# Shaping an antibody against a bacterial HMA domain

The target is a bacterial protein containing a heavy-metal-associated (HMA) domain. The binding site spans a helical face, a loop and the edge of a sheet, offering both hydrophobic patches and charged side chains.

Target sequence: MNDTLKFKTNIKCSSCVAKVTPFLDAEEGIKQWQVDTTTADKILTVETNGMTESEIKEAVEKLGFKIESV

Starting antibody Fv: VH: EVKLDETGGGLVQPGRPMKLSCVASGFTFSDYYFNWVRQSPEKGLEWVAQINQKIYNYETYYSDSVKGRFTISRDDSKSSVYLQMNNLRVEDMGIYYCTGPRMRDRYWGQGTSVTVSS VL: DVVMTQTPLSLPVSLGDQASISCRSSQSLDEDLAPSILRWYLQKPGQSPKVLIYKASKLESGVPDRFSGSGSGTDFTLKISRVEAEDLGVYFCSQTLGYSTTFGGGTKLEIK

Modelled complex:
Amino acid sequence: MNDTLKFKTNIKCSSCVAKVTPFLDAEEGIKQWQVDTTTADKILTVETNGMTESEIKEAVEKLGFKIESV
Amino acid sequence: EVKLDETGGGLVQPGRPMKLSCVASGFTFSDYYFNWVRQSPEKGLEWVAQINQKIYNYETYYSDSVKGRFTISRDDSKSSVYLQMNNLRVEDMGIYYCTGPRMRDRYWGQGTSVTVSS
Amino acid sequence: DVVMTQTPLSLPVSLGDQASISCRSSQSLDEDLAPSILRWYLQKPGQSPKVLIYKASKLESGVPDRFSGSGSGTDFTLKISRVEAEDLGVYFCSQTLGYSTTFGGGTKLEIK
Repeated sequence: MNDTLKFKTNIKCSSCVAKVTPFLDAEEGIKQWQVDTTTADKILTVETNGMTESEIKEAVEKLGFKIESV
Repeated sequence: EVKLDETGGGLVQPGRPMKLSCVASGFTFSDYYFNWVRQSPEKGLEWVAQINQKIYNYETYYSDSVKGRFTISRDDSKSSVYLQMNNLRVEDMGIYYCTGPRMRDRYWGQGTSVTVSS
Repeated sequence: DVVMTQTPLSLPVSLGDQASISCRSSQSLDEDLAPSILRWYLQKPGQSPKVLIYKASKLESGVPDRFSGSGSGTDFTLKISRVEAEDLGVYFCSQTLGYSTTFGGGTKLEIK
């Protein structure tokens, strides 16, 4: 069953989005994702296909970005 | 079924322009970014350009070899990606592929051939 | 600039042989991160490239288990345990960092 998860991040610009893109795209457990960089919270939205909240947070943190659950 | 279908290739003289098109189907086109990749016997596979989706203001990126000469664009209402190639050189010759969605690179079109010859 | 170096450039085999293809990246990434962006493709004559392996070791759907991938850091390997006729063609590796993808020069798997 797919879930939609949201996170506050500091992924604030297009170059930051580009940095995370090849890594998030490689994850089988992520069906779709996007970052809304136009708001203060820089919300990462993930439609999961089996990847947990903690796994997503770990993946983003390994890339040098801050992330917390909404 | 995801499909990408490139058209617009052919024979062109050096210095002249050519425009390629890629029509996509089988997924929500507006949710994804797209790339052009080309292939020649001399240089193999080379990434050419990328265009992002609307939420990232359709930002574009180019390899150094084409920057200033090529323009990638998209029309979400037609589920299409384009590559405007100006001032073509012999080294631009090859098969041009449209790729996406997502960077797992599952989906490549069949390619369209660009021949640059006087 | 990232460079992907493949060896060998040509790999002649008999059907049923084992085959091994190497891909080396000039990109320095954390050992855990480097496999995530590494893919292998097969291009058969007259066709576009098709993904065989993603994340360095994960088989794409429909790819036979005689294919395997391994490696980390800068050194990656694709292996075929018993080559079949449908496996002949040109193999490419790639890495994607940021907006751009860099491809290896290719390895032609062909009959002796």

Numbering runs sequentially along each chain. None of these antibodies has been made or assayed, so every structure and binding effect is a prediction. Each variant is built on the best design so far, called the template, and compared with it.

## The third CDR loops and their neighbors

The first variant puts glutamine in place of heavy-chain Asn52, valine in place of heavy-chain Met103 and glutamate in place of light-chain Gly98. Asn52 has no steady contact, Met103 grazes the target's Asp25, and Gly98 brushes its Ala18 and Pro22. The short version: likely better binding.

Val103 packs against Asp25 and Glu98 against the target's Ala18 and Lys19, while Gln52 stays uninvolved. The closer packing may outweigh heavy-chain Arg102 losing its packing and salt bridge with Asp25, though no swap can be credited alone. All three enter the template.

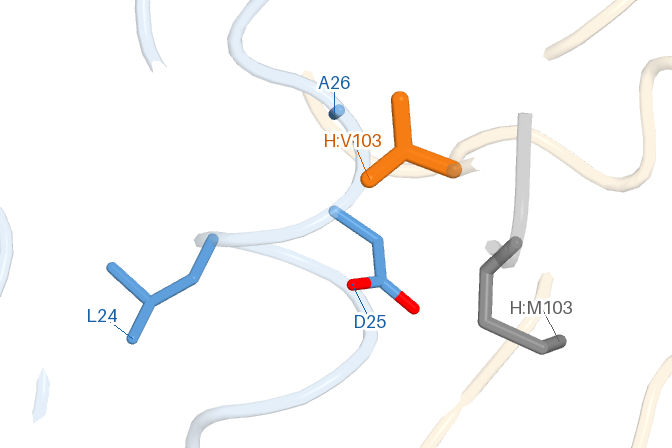
Valine in place of heavy-chain Met103 near target Asp25, with the old binder laid onto the new pose (old side chain gray, new orange, target blue). Each close-up shows one of several predicted models, with close polar atoms joined by dashes; the description keeps to bonds found in a majority of the models.

Next come glutamate in place of heavy-chain Tyr56, lysine in place of heavy-chain Arg104 and phenylalanine in place of light-chain Leu33. On the target, Tyr56 covers Val17 and hydrogen-bonds to the Val35 backbone, Arg104 touches Ala26 and pairs with Glu28, and Leu33 rests on Phe23 and Leu63. Predicted affinity falls sharply.

The complex cannot be modelled reliably, leaving no contacts to inspect. Disturbing several anchors at once may be too much, and the template stands.

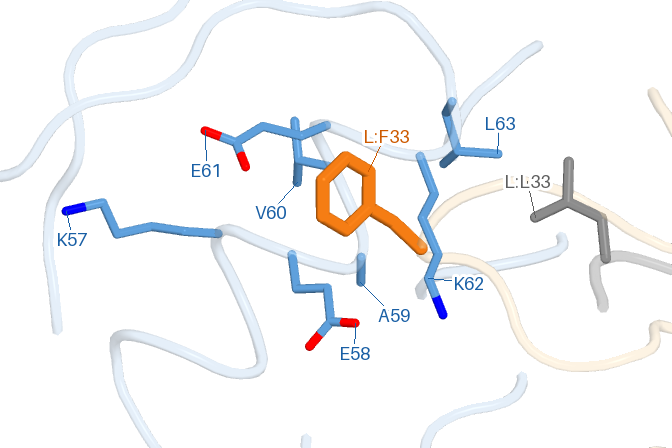
Phenylalanine in place of light-chain Leu33 near target Lys62 and Leu63, with the variant laid onto the earlier design's pose.

## The sheet edge and the helical face

Arginine goes in place of heavy-chain Gln53, which only skims the target's Gln34. This mutant should bind more tightly than the template.

Arg53 hydrogen-bonds to Gln34, probably because its longer side chain carries donors within reach of the strand. It is carried forward.

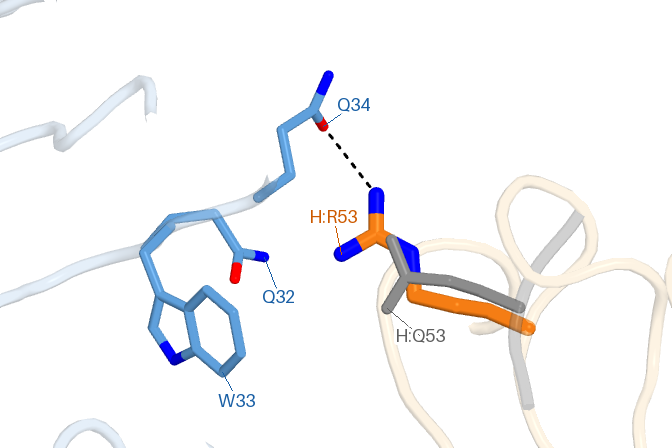
Arginine in place of heavy-chain Gln53, beside target Gln32, Trp33 and Gln34.

Now take tyrosine in place of light-chain Leu33, the residue lying across the target's Phe23 and Leu63. The prediction is a loss of affinity.

Tyr33 keeps Phe23 but gives up Leu63, and heavy-chain Arg102 regaining its Asp25 salt bridge does not compensate. A rigid, polar-tipped ring seems to fit this hydrophobic patch less well, so leucine stays.

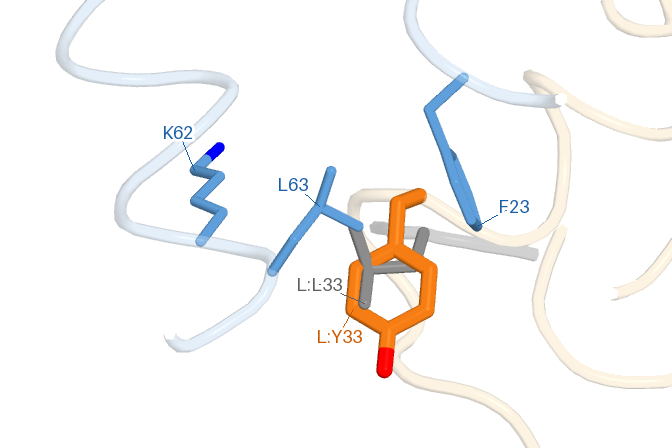
Tyrosine in place of light-chain Leu33, with target Phe23, Lys62 and Leu63.

Another variant has glutamine in place of heavy-chain Tyr33, which packs on the target's Thr21 and hydrogen-bonds to its Asp25. In short, binding is likely weaker.

Gln33 preserves the hydrogen bond but not the packing, and heavy-chain Arg53 shifts from Gln34 to the target's Trp33 backbone. Tyrosine is retained, its ring apparently mattering beyond the bond it donates.

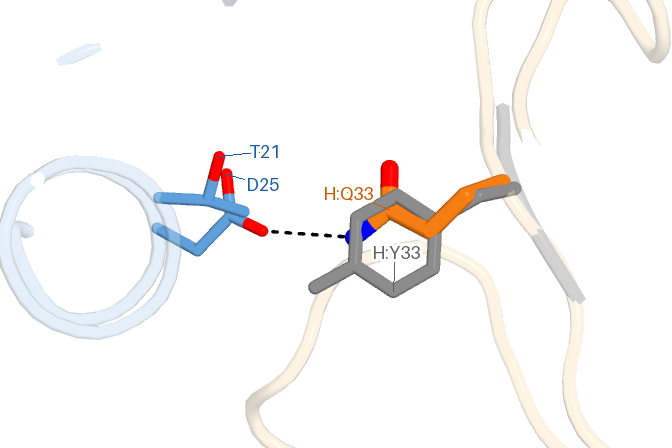
Glutamine in place of heavy-chain Tyr33, with target Thr21 and Asp25.

Three swaps follow: serine in place of heavy-chain Val103, phenylalanine in place of light-chain Leu33 and tryptophan in place of light-chain Tyr54. Val103 presses on the target's Asp25, Leu33 covers its hydrophobic patch, and Tyr54 hydrogen-bonds to its Glu28. Modelled affinity drops far below the template's.

Ser103 bonds to the Asp25 backbone, Phe33 touches Phe23, Lys62 and Leu63, and Trp54 lies against Glu28 without a hydrogen bond. These reasonable-looking contacts do not explain so large a drop. None of the swaps is kept.

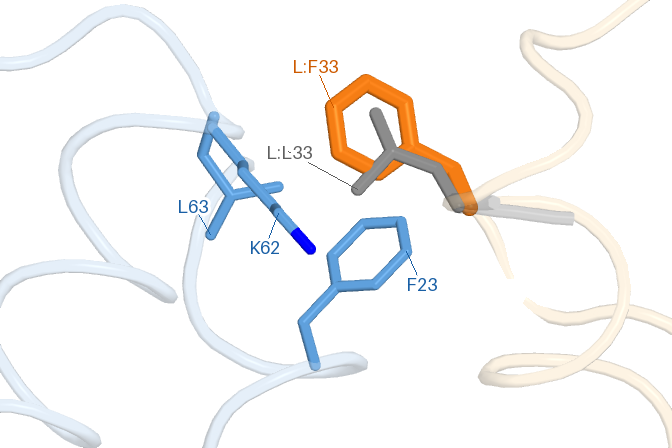
Phenylalanine in place of light-chain Leu33, with target Phe23, Lys62 and Leu63.

## Around the edges of the site

Consider phenylalanine in place of heavy-chain Tyr56 with proline in place of light-chain Lys55. Tyr56 engages the target's Val17 and Val35, while Lys55 packs on its Ala26 and forms a salt bridge with Glu27. This mutant is expected to bind far less tightly.

No trustworthy pose emerges. Phenylalanine lacks the hydroxyl, and proline removes a charge while constraining the backbone; either could be responsible. Both are discarded.

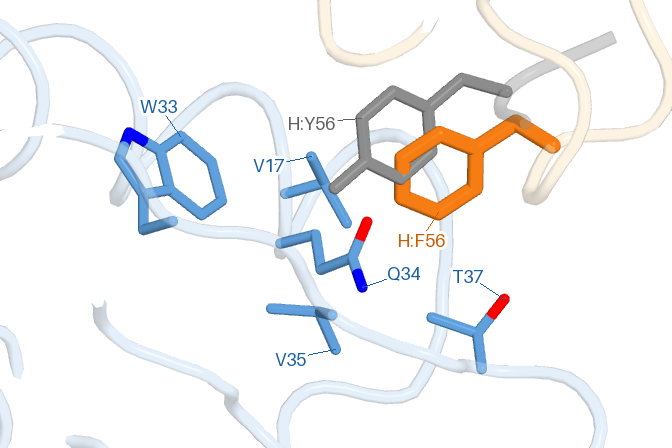
Phenylalanine in place of heavy-chain Tyr56, near target Val17, Gln34 and Val35.

The next variant has tyrosine in place of heavy-chain Asp31, serine in place of heavy-chain Arg102 and leucine in place of light-chain Thr96. In this template, Asp31 and Arg102 just brush the target's Gln32 and Lys31, respectively, and Thr96 packs on its Pro22. The result is a large predicted loss.

The binding pose is again uncertain, so the cause cannot be located. The template is unchanged.

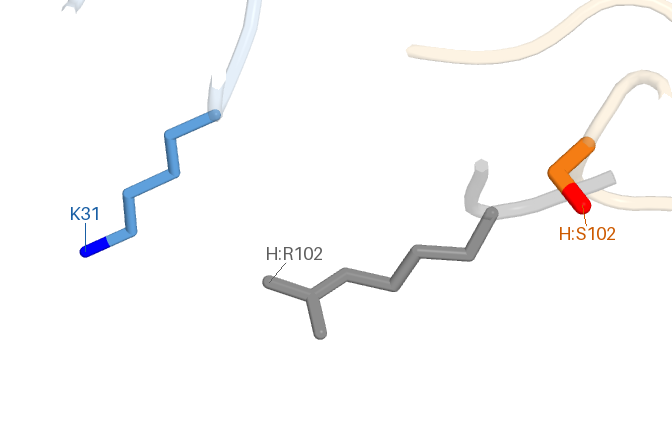
Serine in place of heavy-chain Arg102, near target Lys31.

Valine in place of heavy-chain Arg53 is paired with serine in place of light-chain Thr96, changing the partners of the target's Gln34 and Pro22. The verdict: likely much worse binding.

Val53 finds no steady partner and Ser96 only grazes Pro22. Both side chains are probably too short, and new heavy-chain contacts, from Asp31 to Gln32 and Tyr33 to Asp25, do not make up the difference. Neither swap survives.

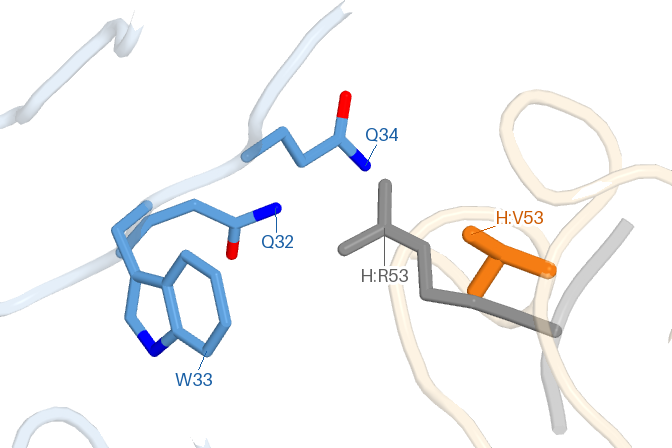
Valine in place of heavy-chain Arg53, beside target Gln32, Trp33 and Gln34.

## The first CDR loops and the acidic stretch

Arginine goes in place of light-chain Pro35, which has no lasting contact with the target. Computed affinity roughly matches the template's.

Arg35 makes no lasting contact either, which may explain the tolerance. Salt bridges appear from heavy-chain Arg102 to Asp25 and light-chain Asp30 to Lys62, but without clear benefit, and proline remains.

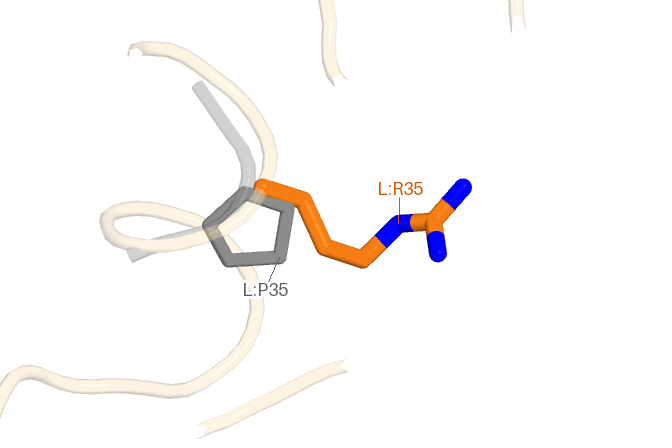
Arginine in place of light-chain Pro35, with no target residue close enough to draw.

Histidine in place of heavy-chain Tyr33 comes with tyrosine in place of light-chain Leu33. The old residues hold the target's Thr21 and Asp25, and its Phe23 and Leu63, respectively. This mutant should bind much more weakly.

His33 scarcely reaches either partner, while light-chain Tyr33 touches Phe23 and Lys62 but misses Leu63. Each position has already suffered from a lone swap, so both plausibly contribute. The pair is dropped.

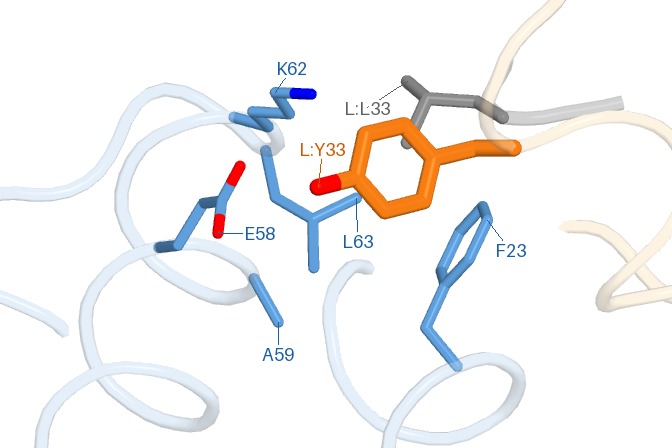
Tyrosine in place of light-chain Leu33, near target Phe23, Lys62 and Leu63.

Next are isoleucine in place of heavy-chain Pro101, which has no steady contact, and lysine in place of light-chain Ser36, which rests on the target's Phe23. The prediction is a gain in affinity.

Ile101 merely brushes Asp25 and Lys36 still packs on Phe23, but their surroundings change. Heavy-chain Val103 reaches Lys31, heavy-chain Arg104 bonds backbone to backbone with Asp25, and light-chain Lys55 adds a salt bridge to Glu28. Hydrogen bonds from heavy-chain Arg53 to Gln34 and light-chain Tyr54 to Glu28 disappear.

Removing proline may let CDR-H3 settle differently, and added positive charge may suit the acidic site. The effects cannot be separated, and both swaps join the template.

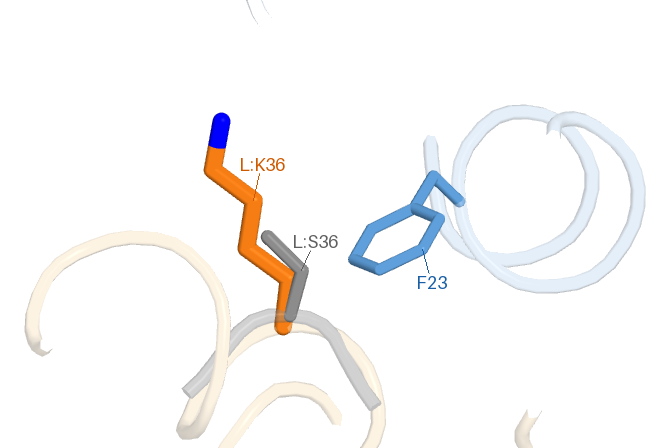
Lysine in place of light-chain Ser36, with target Phe23.

Asparagine then goes in place of light-chain Tyr54, a framework residue that now just skims the target's Ala26 and Glu28. In brief, there is likely little change.

Asn54 loses touch with the target. Heavy-chain Arg104 trades its backbone-to-backbone bond for other bonds to the main chain of Asp25, Glu27 and Ile30, while light-chain Lys55 releases Glu27. These shifts may cancel out, and tyrosine stays.

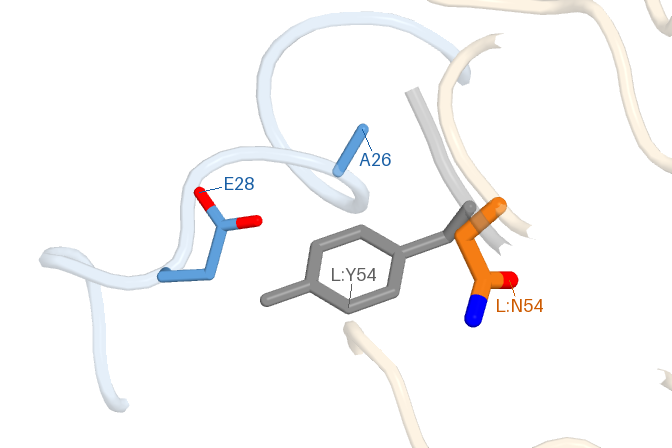
Asparagine in place of light-chain Tyr54, near target Ala26 and Glu28.

## The Pro22 and Phe23 surface and its flanks

One variant combines methionine in place of light-chain Leu33, currently against the target's Phe23, Lys62 and Leu63, with tyrosine in place of light-chain Thr96, against Pro22. Predicted affinity decreases.

Both newcomers keep the same partners, so the contacts give no explanation, although a poorer shape match is possible. Neither is adopted.

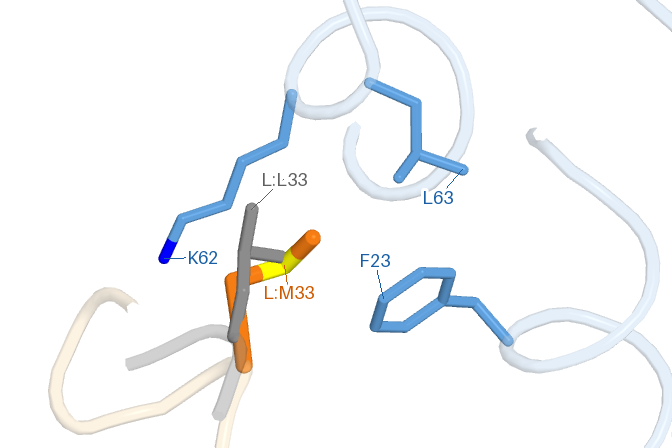
Methionine in place of light-chain Leu33, with target Phe23, Lys62 and Leu63.

Leucine in place of light-chain Thr96 changes the partner of the target's Pro22 alone. This mutant is expected to bind less tightly.

Leu96 still packs on Pro22. Since variants carrying serine or tyrosine also fare worse, albeit alongside other swaps, threonine's compact, branched shape may fit best. It is retained.

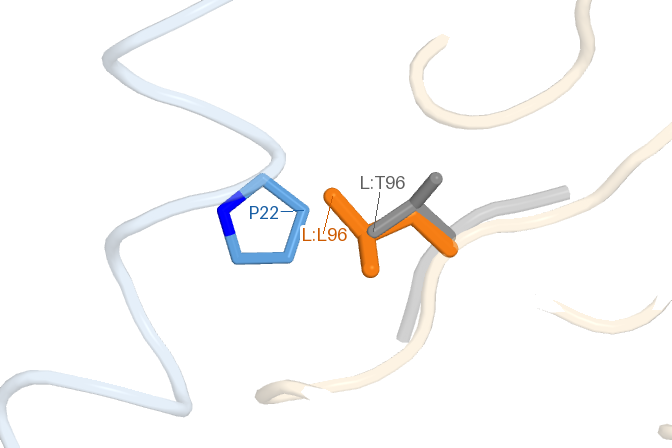
Leucine in place of light-chain Thr96, with target Pro22.

Now take glutamate in place of heavy-chain Ile55, lysine in place of heavy-chain Arg104 and lysine in place of light-chain Leu29. Ile55 packs on the target's Gln34, Arg104 bonds to the Asp25 backbone and lies along Ala26 to Glu28, and Leu29 grazes Phe23. The modelled outcome is a loss of affinity.

Glu55 hardly reaches Gln34, Lys29 has no steady partner, and Lys104 keeps the backbone bond but packs only on Glu28. Heavy-chain Val103 also leaves Lys31. Reduced packing probably outweighs gains such as a salt bridge from light-chain Lys36 to Glu27, and the template stands.

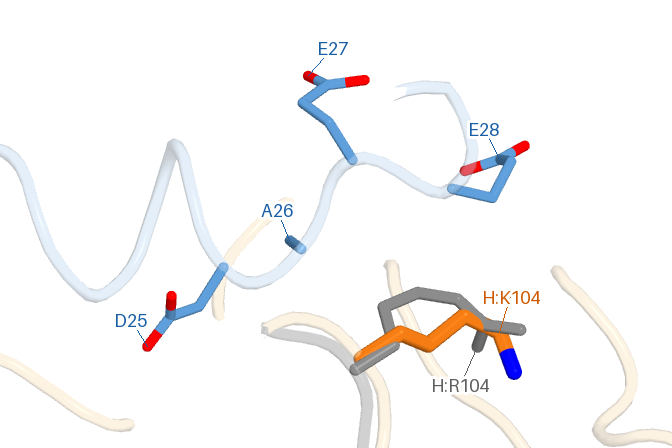
Lysine in place of heavy-chain Arg104, along target Asp25, Ala26, Glu27 and Glu28.

## The whole interface

The best design carries heavy-chain Gln52, Arg53, Ile101 and Val103, with light-chain Lys36 and Glu98. It is predicted to bind far better than the starting antibody, through a confidently modelled interface.

Its sequence: VH: EVKLDETGGGLVQPGRPMKLSCVASGFTFSDYYFNWVRQSPEKGLEWVAQIQRKIYNYETYYSDSVKGRFTISRDDSKSSVYLQMNNLRVEDMGIYYCTGIRVRDRYWGQGTSVTVSS VL: DVVMTQTPLSLPVSLGDQASISCRSSQSLDEDLAPKILRWYLQKPGQSPKVLIYKASKLESGVPDRFSGSGSGTDFTLKISRVEAEDLGVYFCSQTLEYSTTFGGGTKLEIK

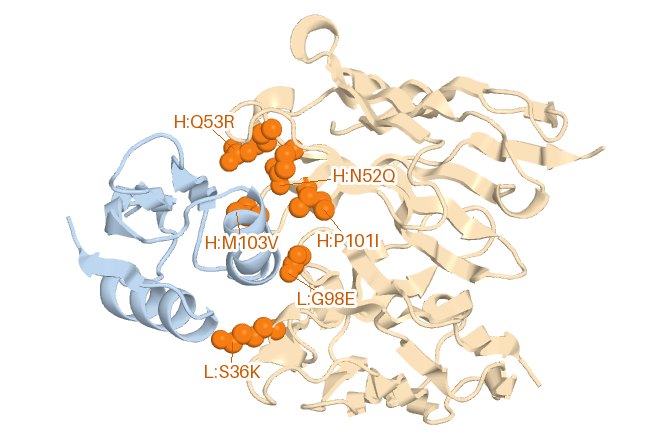
The final complex, with the target pale blue, the binder pale orange and side chains that differ from the start as orange spheres.

On the helical face, the predictions favor closely fitted side chains: light-chain Leu33 over Phe23 and Leu63, light-chain Thr96 and Ile37 on Pro22, and heavy-chain Tyr33 combining packing on Thr21 with a hydrogen bond to Asp25.

At the sheet edge, they favor a long donor at heavy-chain position 53, where arginine ends up bonded to the target's Trp33 backbone. Nearby, heavy-chain Ile55 packs on Gln34 and Tyr56 links Val17 and Val35, though neither is tested alone.

Charges in the favored design are complementary. Light-chain Lys55 and Lys58 and heavy-chain Arg104 face the target's acidic loop, while light-chain Asp32 pairs with Lys62 and Glu98 lies against Lys19.

The predictions argue against aromatic rings at light-chain position 33, bulkier residues at light-chain position 96 and smaller polar substitutes for heavy-chain Tyr33. They also caution against chasing salt bridges at the expense of packing.